User: What are we starting from, and how does the binder sit?

The target, a Lactobacillus class III bacteriocin of the helveticin J family, possibly just one domain: MNSVQGYDLDNQGDIYISSQKSPDLEKKYYHKEILKIPYYSRDINTSSQWPRVNLSHPQIIDIHNLHSEVEGIQIIGENHCYLTVAYHGWSGEKPKTTLNMIYEIEWD

The starting 63-residue minibinder: KKKLLRLRVLYAMVDEDDDDDEDEQDDIEELVQEFFEKLGVKIRISGGKITVVTPDDADFIVD

Here is the predicted structure of the unmutated complex.
Amino acid sequence: MNSVQGYDLDNQGDIYISSQKSPDLEKKYYHKEILKIPYYSRDINTSSQWPRVNLSHPQIIDIHNLHSEVEGIQIIGENHCYLTVAYHGWSGEKPKTTLNMIYEIEWD
Amino acid sequence: KKKLLRLRVLYAMVDEDDDDDEDEQDDIEELVQEFFEKLGVKIRISGGKITVVTPDDADFIVD
Repeated sequence: MNSVQGYDLDNQGDIYISSQKSPDLEKKYYHKEILKIPYYSRDINTSSQWPRVNLSHPQIIDIHNLHSEVEGIQIIGENHCYLTVAYHGWSGEKPKTTLNMIYEIEWD
Repeated sequence: KKKLLRLRVLYAMVDEDDDDDEDEQDDIEELVQEFFEKLGVKIRISGGKITVVTPDDADFIVD
């Protein structure tokens, strides 16, 4: 996990982290995932053992030719969240206009 | 360990800070329309605001 973009907890105390890896310059996207850190498993396991949902295989929130960045996450239930994503041009490129989206995401 | 994921668009808005010219704004709207078309979600764009028109959720199988 390279960069934490946002986090929230559910009512069980599980921590959900929206994270991104450094951009794949060849494909022009950040790899994105939601990591779940279970309340009772925080202190003895490596992060590779915590549950994840992959938002980049397939790429479900990326828009062609836009730089997409996750801005925040709000948990509304177990494995159920709002996710805020901003889109703009890649560094030094047009457009500078920002598209902002809020998604509702639920997974099993 | 594949998972079923449901995605729903609740809000979409083009930011009004207008250092971009009109052609650049049209380009982003075209990309947005293309993206929603891939999802099977119908939208209407007016004044930078994107209104979702009766979408079904989009379902994915993710890693």

Advisor: Every structure, gain, loss and tie here is computed rather than measured. The binder's first strand pairs with the target's strand from Thr98 to Glu106. Its helix lies against the target loops around Ile63 and Pro95, and its tail reaches target Asn54 and His57.

User: In the first trial, how does L4N+D63W compare with the starting design?

Advisor: Its predicted affinity falls short. Asn4 keeps only one of leucine's backbone hydrogen bonds to target Asp108. Trp63 gives up the tail's backbone bonds to target Asn54 and His57 and rests on target Ile102 instead. Either substitution could be responsible.

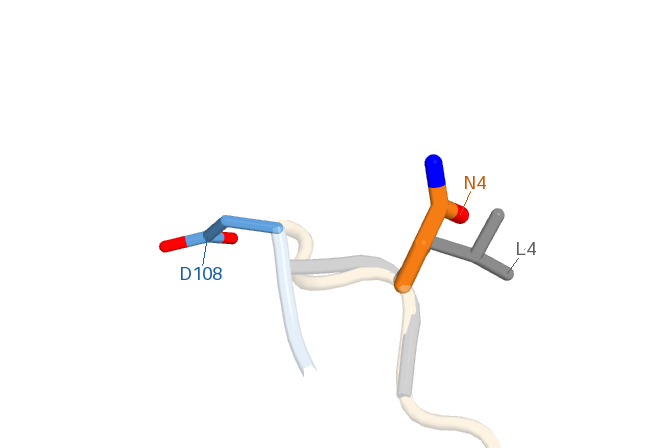
L4N beside target Asp108, with the old side chain gray, the new one orange and target residues blue. Each close-up shows one of several predicted models, with close polar atoms joined by dashes; the discussion ignores those that don't recur across predictions.

User: Is K3M+F35A stronger, weaker or unchanged?

Advisor: Weaker, by prediction. The helix's Phe35 covers target Ile61, Asp62, Ile63 and Met101, whereas little alanine reaches only Ile63. Met3 adds contact with target Trp107 but loses lysine's hydrogen bond to the target's Arg52 backbone.

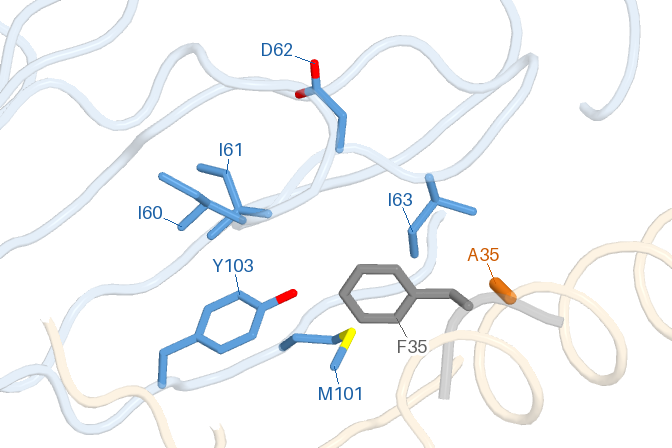
F35A with target Ile61, Asp62, Ile63 and Met101.

User: Does M13T+F36I help or hurt?

Advisor: It is predicted to hurt. Thr13 preserves the strand's pairing with target Asn100, but Ile36 loses phenylalanine's contact with target Met101, perhaps through shorter reach.

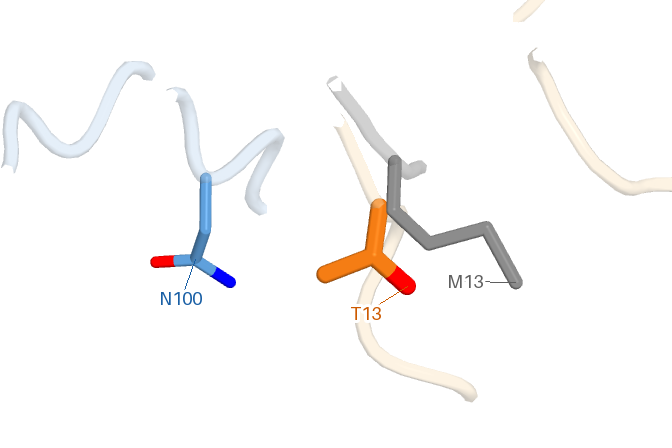
M13T beside target Asn100.

User: Where does M13E+K38R stand?

Advisor: Ahead in predicted binding, so it becomes the working design. Glu13 keeps the same backbone pairing. Lys38 has no lasting target contact, while arginine's branched, donor-rich tip hydrogen-bonds to the backbone of target Gln59 and Asp62. That may explain the gain, though the substitutions are not separated.

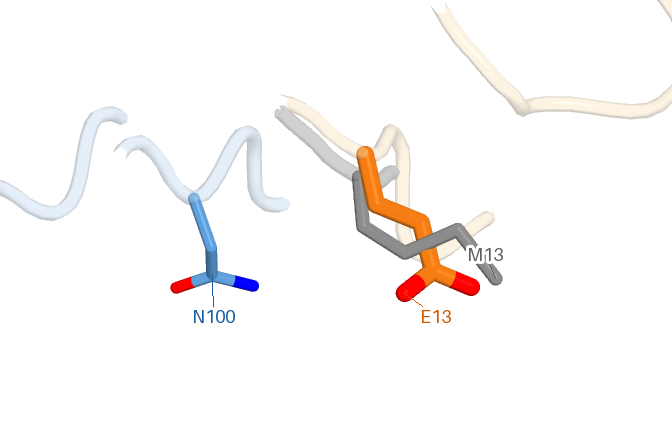
M13E beside target Asn100.

User: True or false: R8N+Y11F costs the working design some binding.

Advisor: False; predicted binding is retained, though the pair is not adopted. Asn8 loses the salt bridge to target Glu104 but keeps the backbone bond. Phe11 meets target Ile102 as tyrosine does, so both the bridge and the hydroxyl seem dispensable.

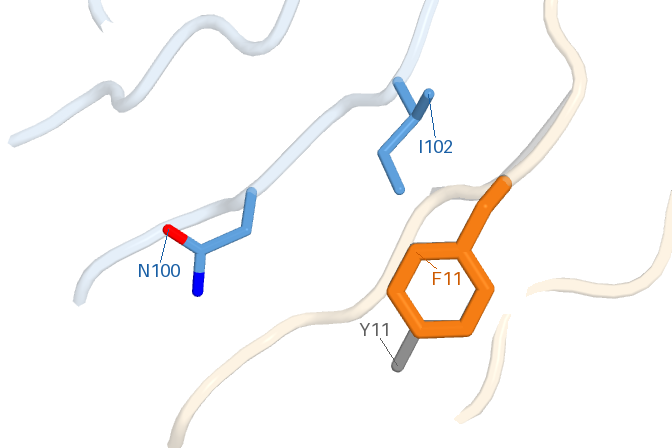
Y11F with target Asn100 and Ile102.

User: Is L4N+D63F affinity-enhancing, affinity-reducing or neutral?

Advisor: Affinity-reducing in the model. Asn4 again loses a bond to target Asp108, and Phe63 trades hydrogen bonds with target Asn54 and His57 for packing against target Ile60. Both aromatic tail variants include L4N, so the cause remains ambiguous.

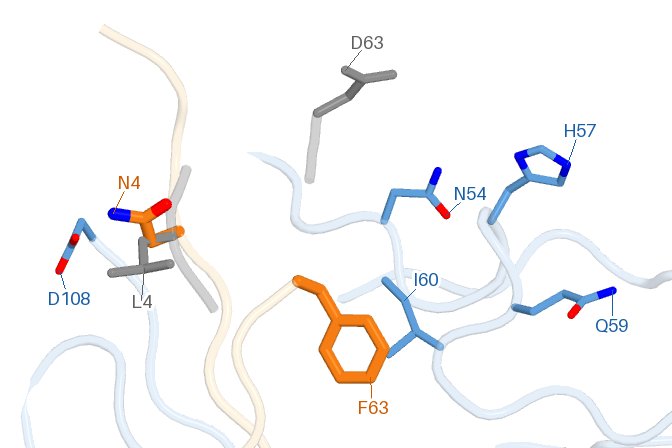
L4N and D63F with target Asn54, His57, Ile60 and Asp108.

User: How does L31D+F35A compare?

Advisor: It is expected to bind less well. Leu31 lies against target His64 and Leu66, while aspartate only grazes that loop. Ala35 again shrinks a broad aromatic contact to target Ile63 alone.

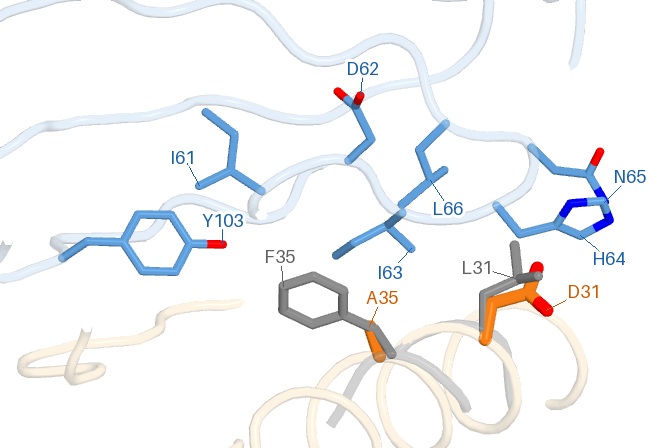
F35A and L31D with target Ile61, Ile63, His64 and Leu66.

User: Which bin for L5F+V9I: stronger, weaker or no change?

Advisor: Much weaker, as modelled. Leu5 nestles among target Ile60, Ile105 and Trp107, and phenylalanine also reaches target Val53 and Leu55. Ile9 adds target Met101 to valine's contact with Tyr103. These additions don't explain the drop, although crowding is possible.

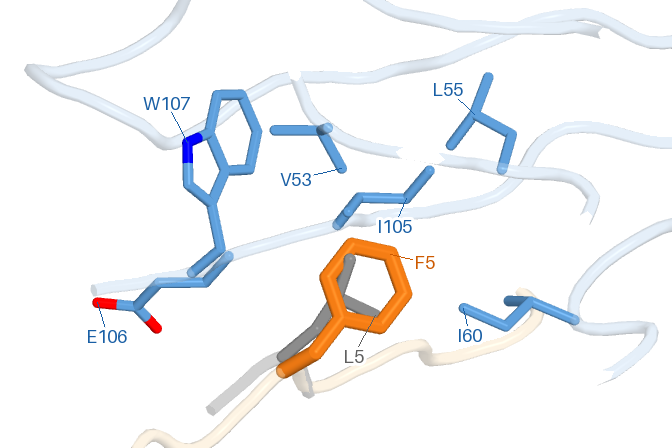
L5F among target Val53, Leu55, Ile60, Ile105 and Trp107.

User: Does D15S+E24L help or hurt?

Advisor: Neither, the prediction says, so the working design stays. Ser15 keeps the backbone bond to target Thr98. On the helix, Leu24 loses the salt bridge to target Lys94 but still touches it and adds target Pro95, possibly an even trade.

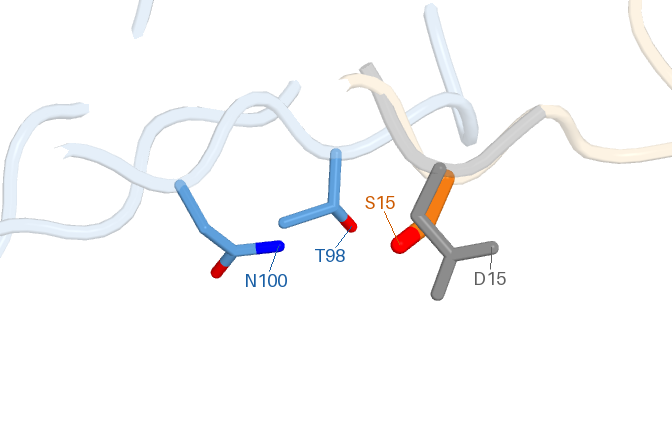
D15S with target Thr98 and Asn100.

User: Where does L31F+F36K stand?

Advisor: Behind in computed affinity. Phe31 leaves target His64, keeps Leu66 and reaches Pro95 and Leu99. Charged Lys36 loses the nonpolar contact with target Met101, as isoleucine does, which suggests the ring there is useful.

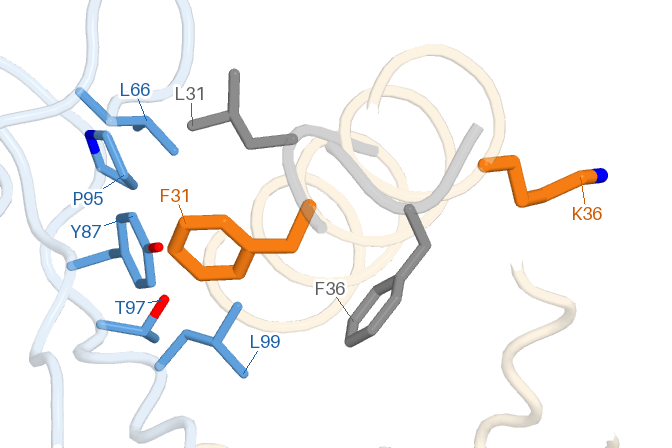
L31F and F36K near target Leu66, Pro95 and Leu99, with the old binder laid onto the new pose.

User: True or false: L5Q+R8N costs binding.

Advisor: True, and the predicted loss is large. Polar Gln5 leaves target Ile60 and Ile105 for Trp107 and Asp108, and the strand's start shifts along the target. Asn8 swaps the salt bridge with target Glu104 for a hydrogen bond. Since R8N is tolerated alongside Y11F, L5Q is the likelier cause.

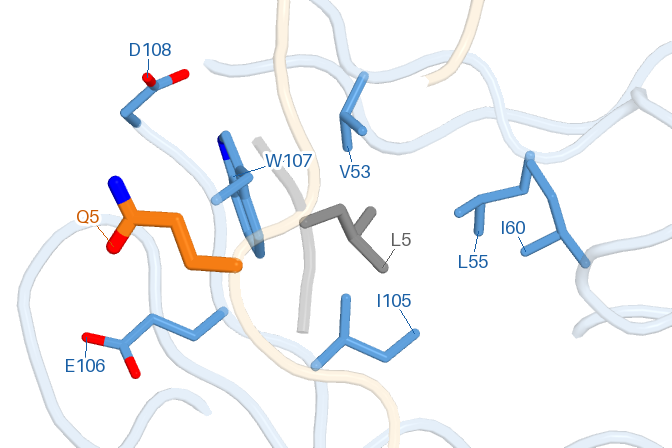
L5Q with target Ile60, Ile105, Trp107 and Asp108.

User: How would you classify E24L+I61V?

Advisor: Neutral by prediction, and not kept. Leu24 again replaces a salt bridge with packing on target Lys94 and Pro95. Binder position 61 just brushes target Pro58 with either side chain.

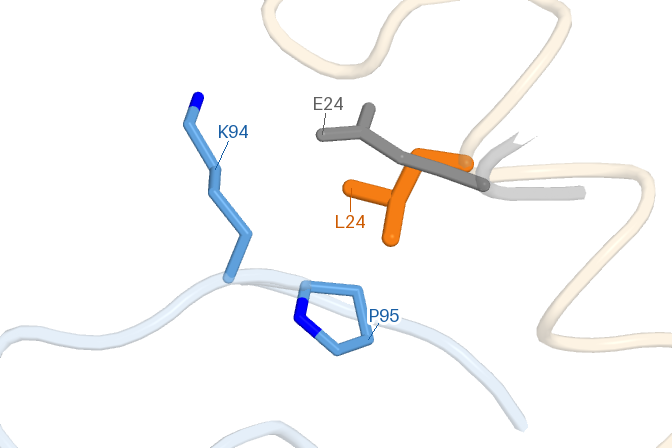
E24L with target Lys94 and Pro95.

User: How does V14L+D27E compare?

Advisor: It outperforms the working design in predicted affinity and replaces it. Val14 hardly reaches the target, whereas the longer leucine settles against target Thr97 and Leu99. Helix position 27 has no stable contact before or after, so leucine is the more plausible contributor.

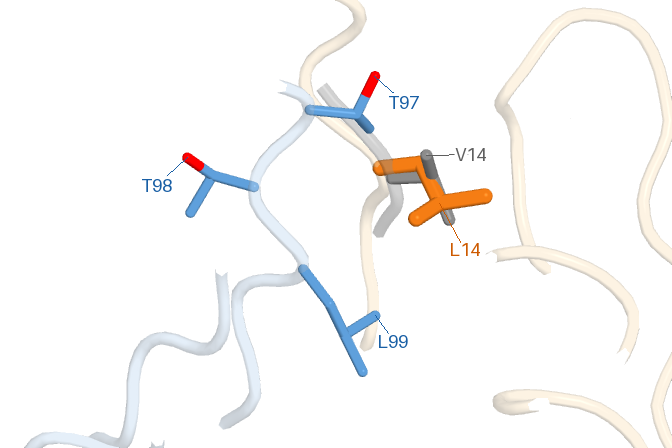
V14L with target Thr97, Thr98 and Leu99.

User: Is V9P+E13K stronger, weaker or unchanged?

Advisor: Essentially no change is predicted, so neither is carried forward. Pro9 loses target Met101 but keeps Tyr103, a surprising tolerance because proline often disrupts strands. Lys13 still pairs with target Asn100 through its backbone, suggesting that charge matters little there.

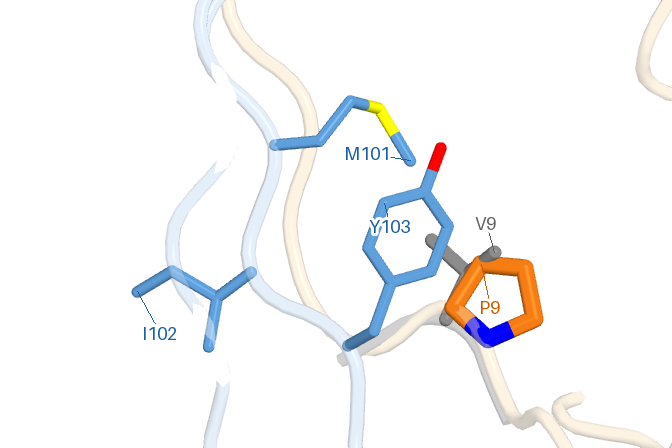
V9P with target Met101, Ile102 and Tyr103.

User: Does L39W+V62Q help or hurt?

Advisor: It hurts badly in the model. Leu39 only skims target Ile60, while tryptophan bonds to that residue's backbone and touches target Tyr103. Gln62 loses valine's packing against target Ile60. Added bulk, lost nonpolar contact or both could be responsible.

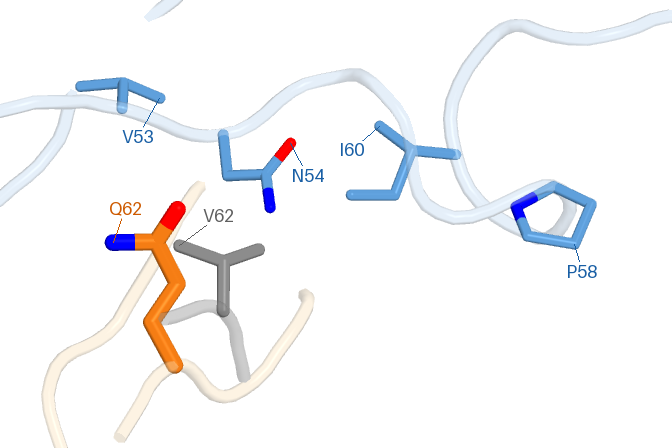
V62Q with target Val53, Asn54, Pro58 and Ile60.

User: Where does A12E+D20S stand?

Advisor: Behind, as predicted binding goes. The binder loop's Asp20 forms a salt bridge with target Lys94 and contacts Pro95, Lys96 and Thr97. Serine keeps only a hydrogen bond to target Thr97. Glu12 still touches target Met101, but puts a charge beside that nonpolar side chain, so either may contribute.

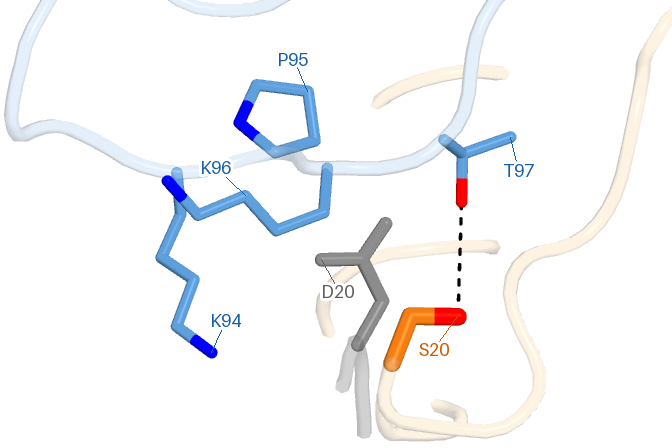
D20S with target Lys94, Pro95, Lys96 and Thr97.

User: True or false: D21T+L31N costs binding.

Advisor: False; it gains predicted binding and becomes the working design. Asn31 exchanges leucine's contact with target Leu66 for packing and a backbone hydrogen bond at target His64, and binder Glu27 now bonds to target Asn65. A neutral amide may suit this loop's exposed backbone. Position 21 has no lasting contact either way, though an indirect effect remains possible.

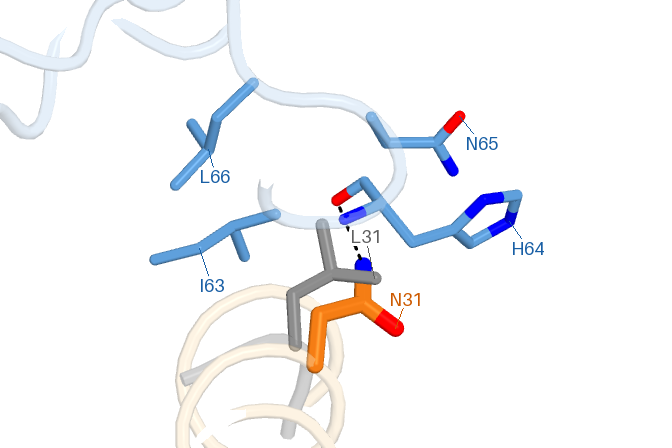
L31N with target Ile63, His64, Asn65 and Leu66.

User: How would you classify D15E+V32I?

Advisor: Neutral in the model, so the working design stands. Glu15 adds a hydrogen bond to target Thr98, and Ile32 turns valine's glancing touch on target Leu99 into packing, without evident benefit.

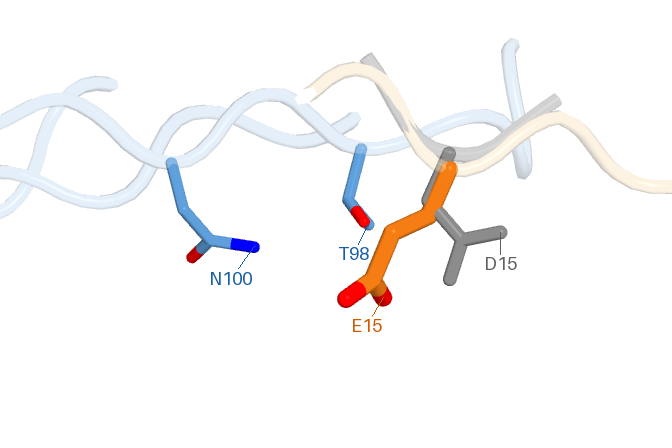
D15E with target Thr98 and Asn100.

User: How does V32I+F35A compare?

Advisor: Its predicted affinity falls short. Ile32 meets target Ile63 and Leu99, but Ala35 loses target Ile61, Asp62 and Tyr103. V32I is tolerated in the previous trial and every F35A variant fares worse, which points to the missing ring.

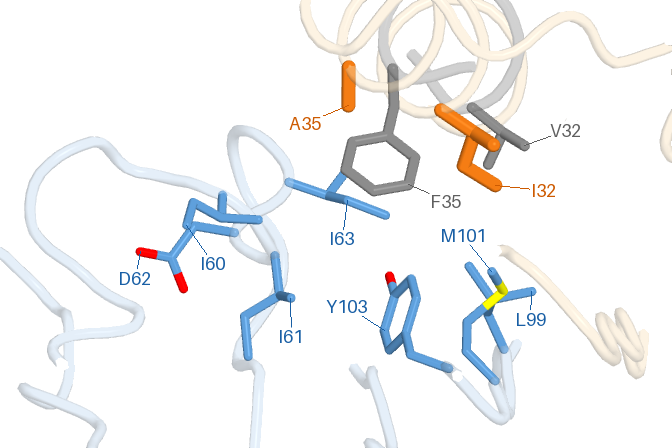
F35A and V32I with target Ile61, Asp62, Ile63, Leu99 and Tyr103.

User: Which design is best overall?

Advisor: The one carrying M13E+V14L+D21T+D27E+L31N+K38R. It is predicted to bind far better than the start, with a confidently modelled interface.

Its sequence: KKKLLRLRVLYAELDEDDDDTEDEQDEIEENVQEFFERLGVKIRISGGKITVVTPDDADFIVD

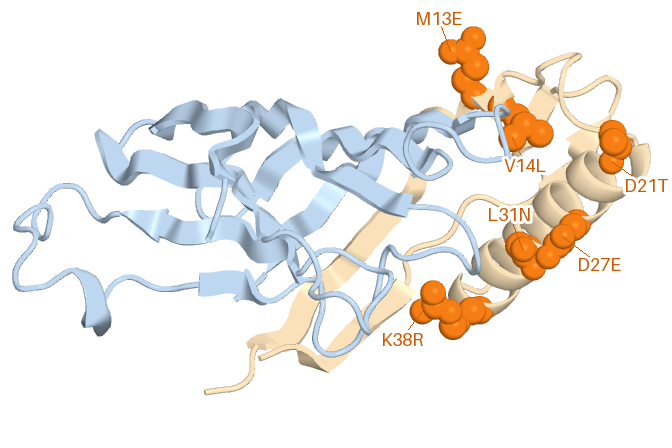
The whole final complex, target pale blue and binder pale orange, with side chains that differ from the start as orange spheres.

User: What does this target want from a binder?

Advisor: The predictions favor a strand, binder positions 4 to 15, paired backbone to backbone with the target. Along it they prefer Leu5 among target Ile60, Ile105 and Trp107, and Leu14 against target Thr97 and Leu99.

On the helix they favor aromatic Phe35 over target Ile61 to Ile63, and probably Phe36 against target Met101. Hydrogen-bond donors, Asn31 and Arg38, appear to suit the backbone of the target loop from Gln59 to His64. Binder Asp20 and Asp63 seem worth keeping for their polar contacts, and Val62 for its nonpolar packing.

Binder positions 8, 11, 15, 24 and 61 accept the tested substitutions in at least one pairing. The predictions argue against shrinking Phe35, making position 5 bulkier or polar, and combining Trp39 with Gln62. Because the substitutions come in pairs, each single-position preference remains an inference.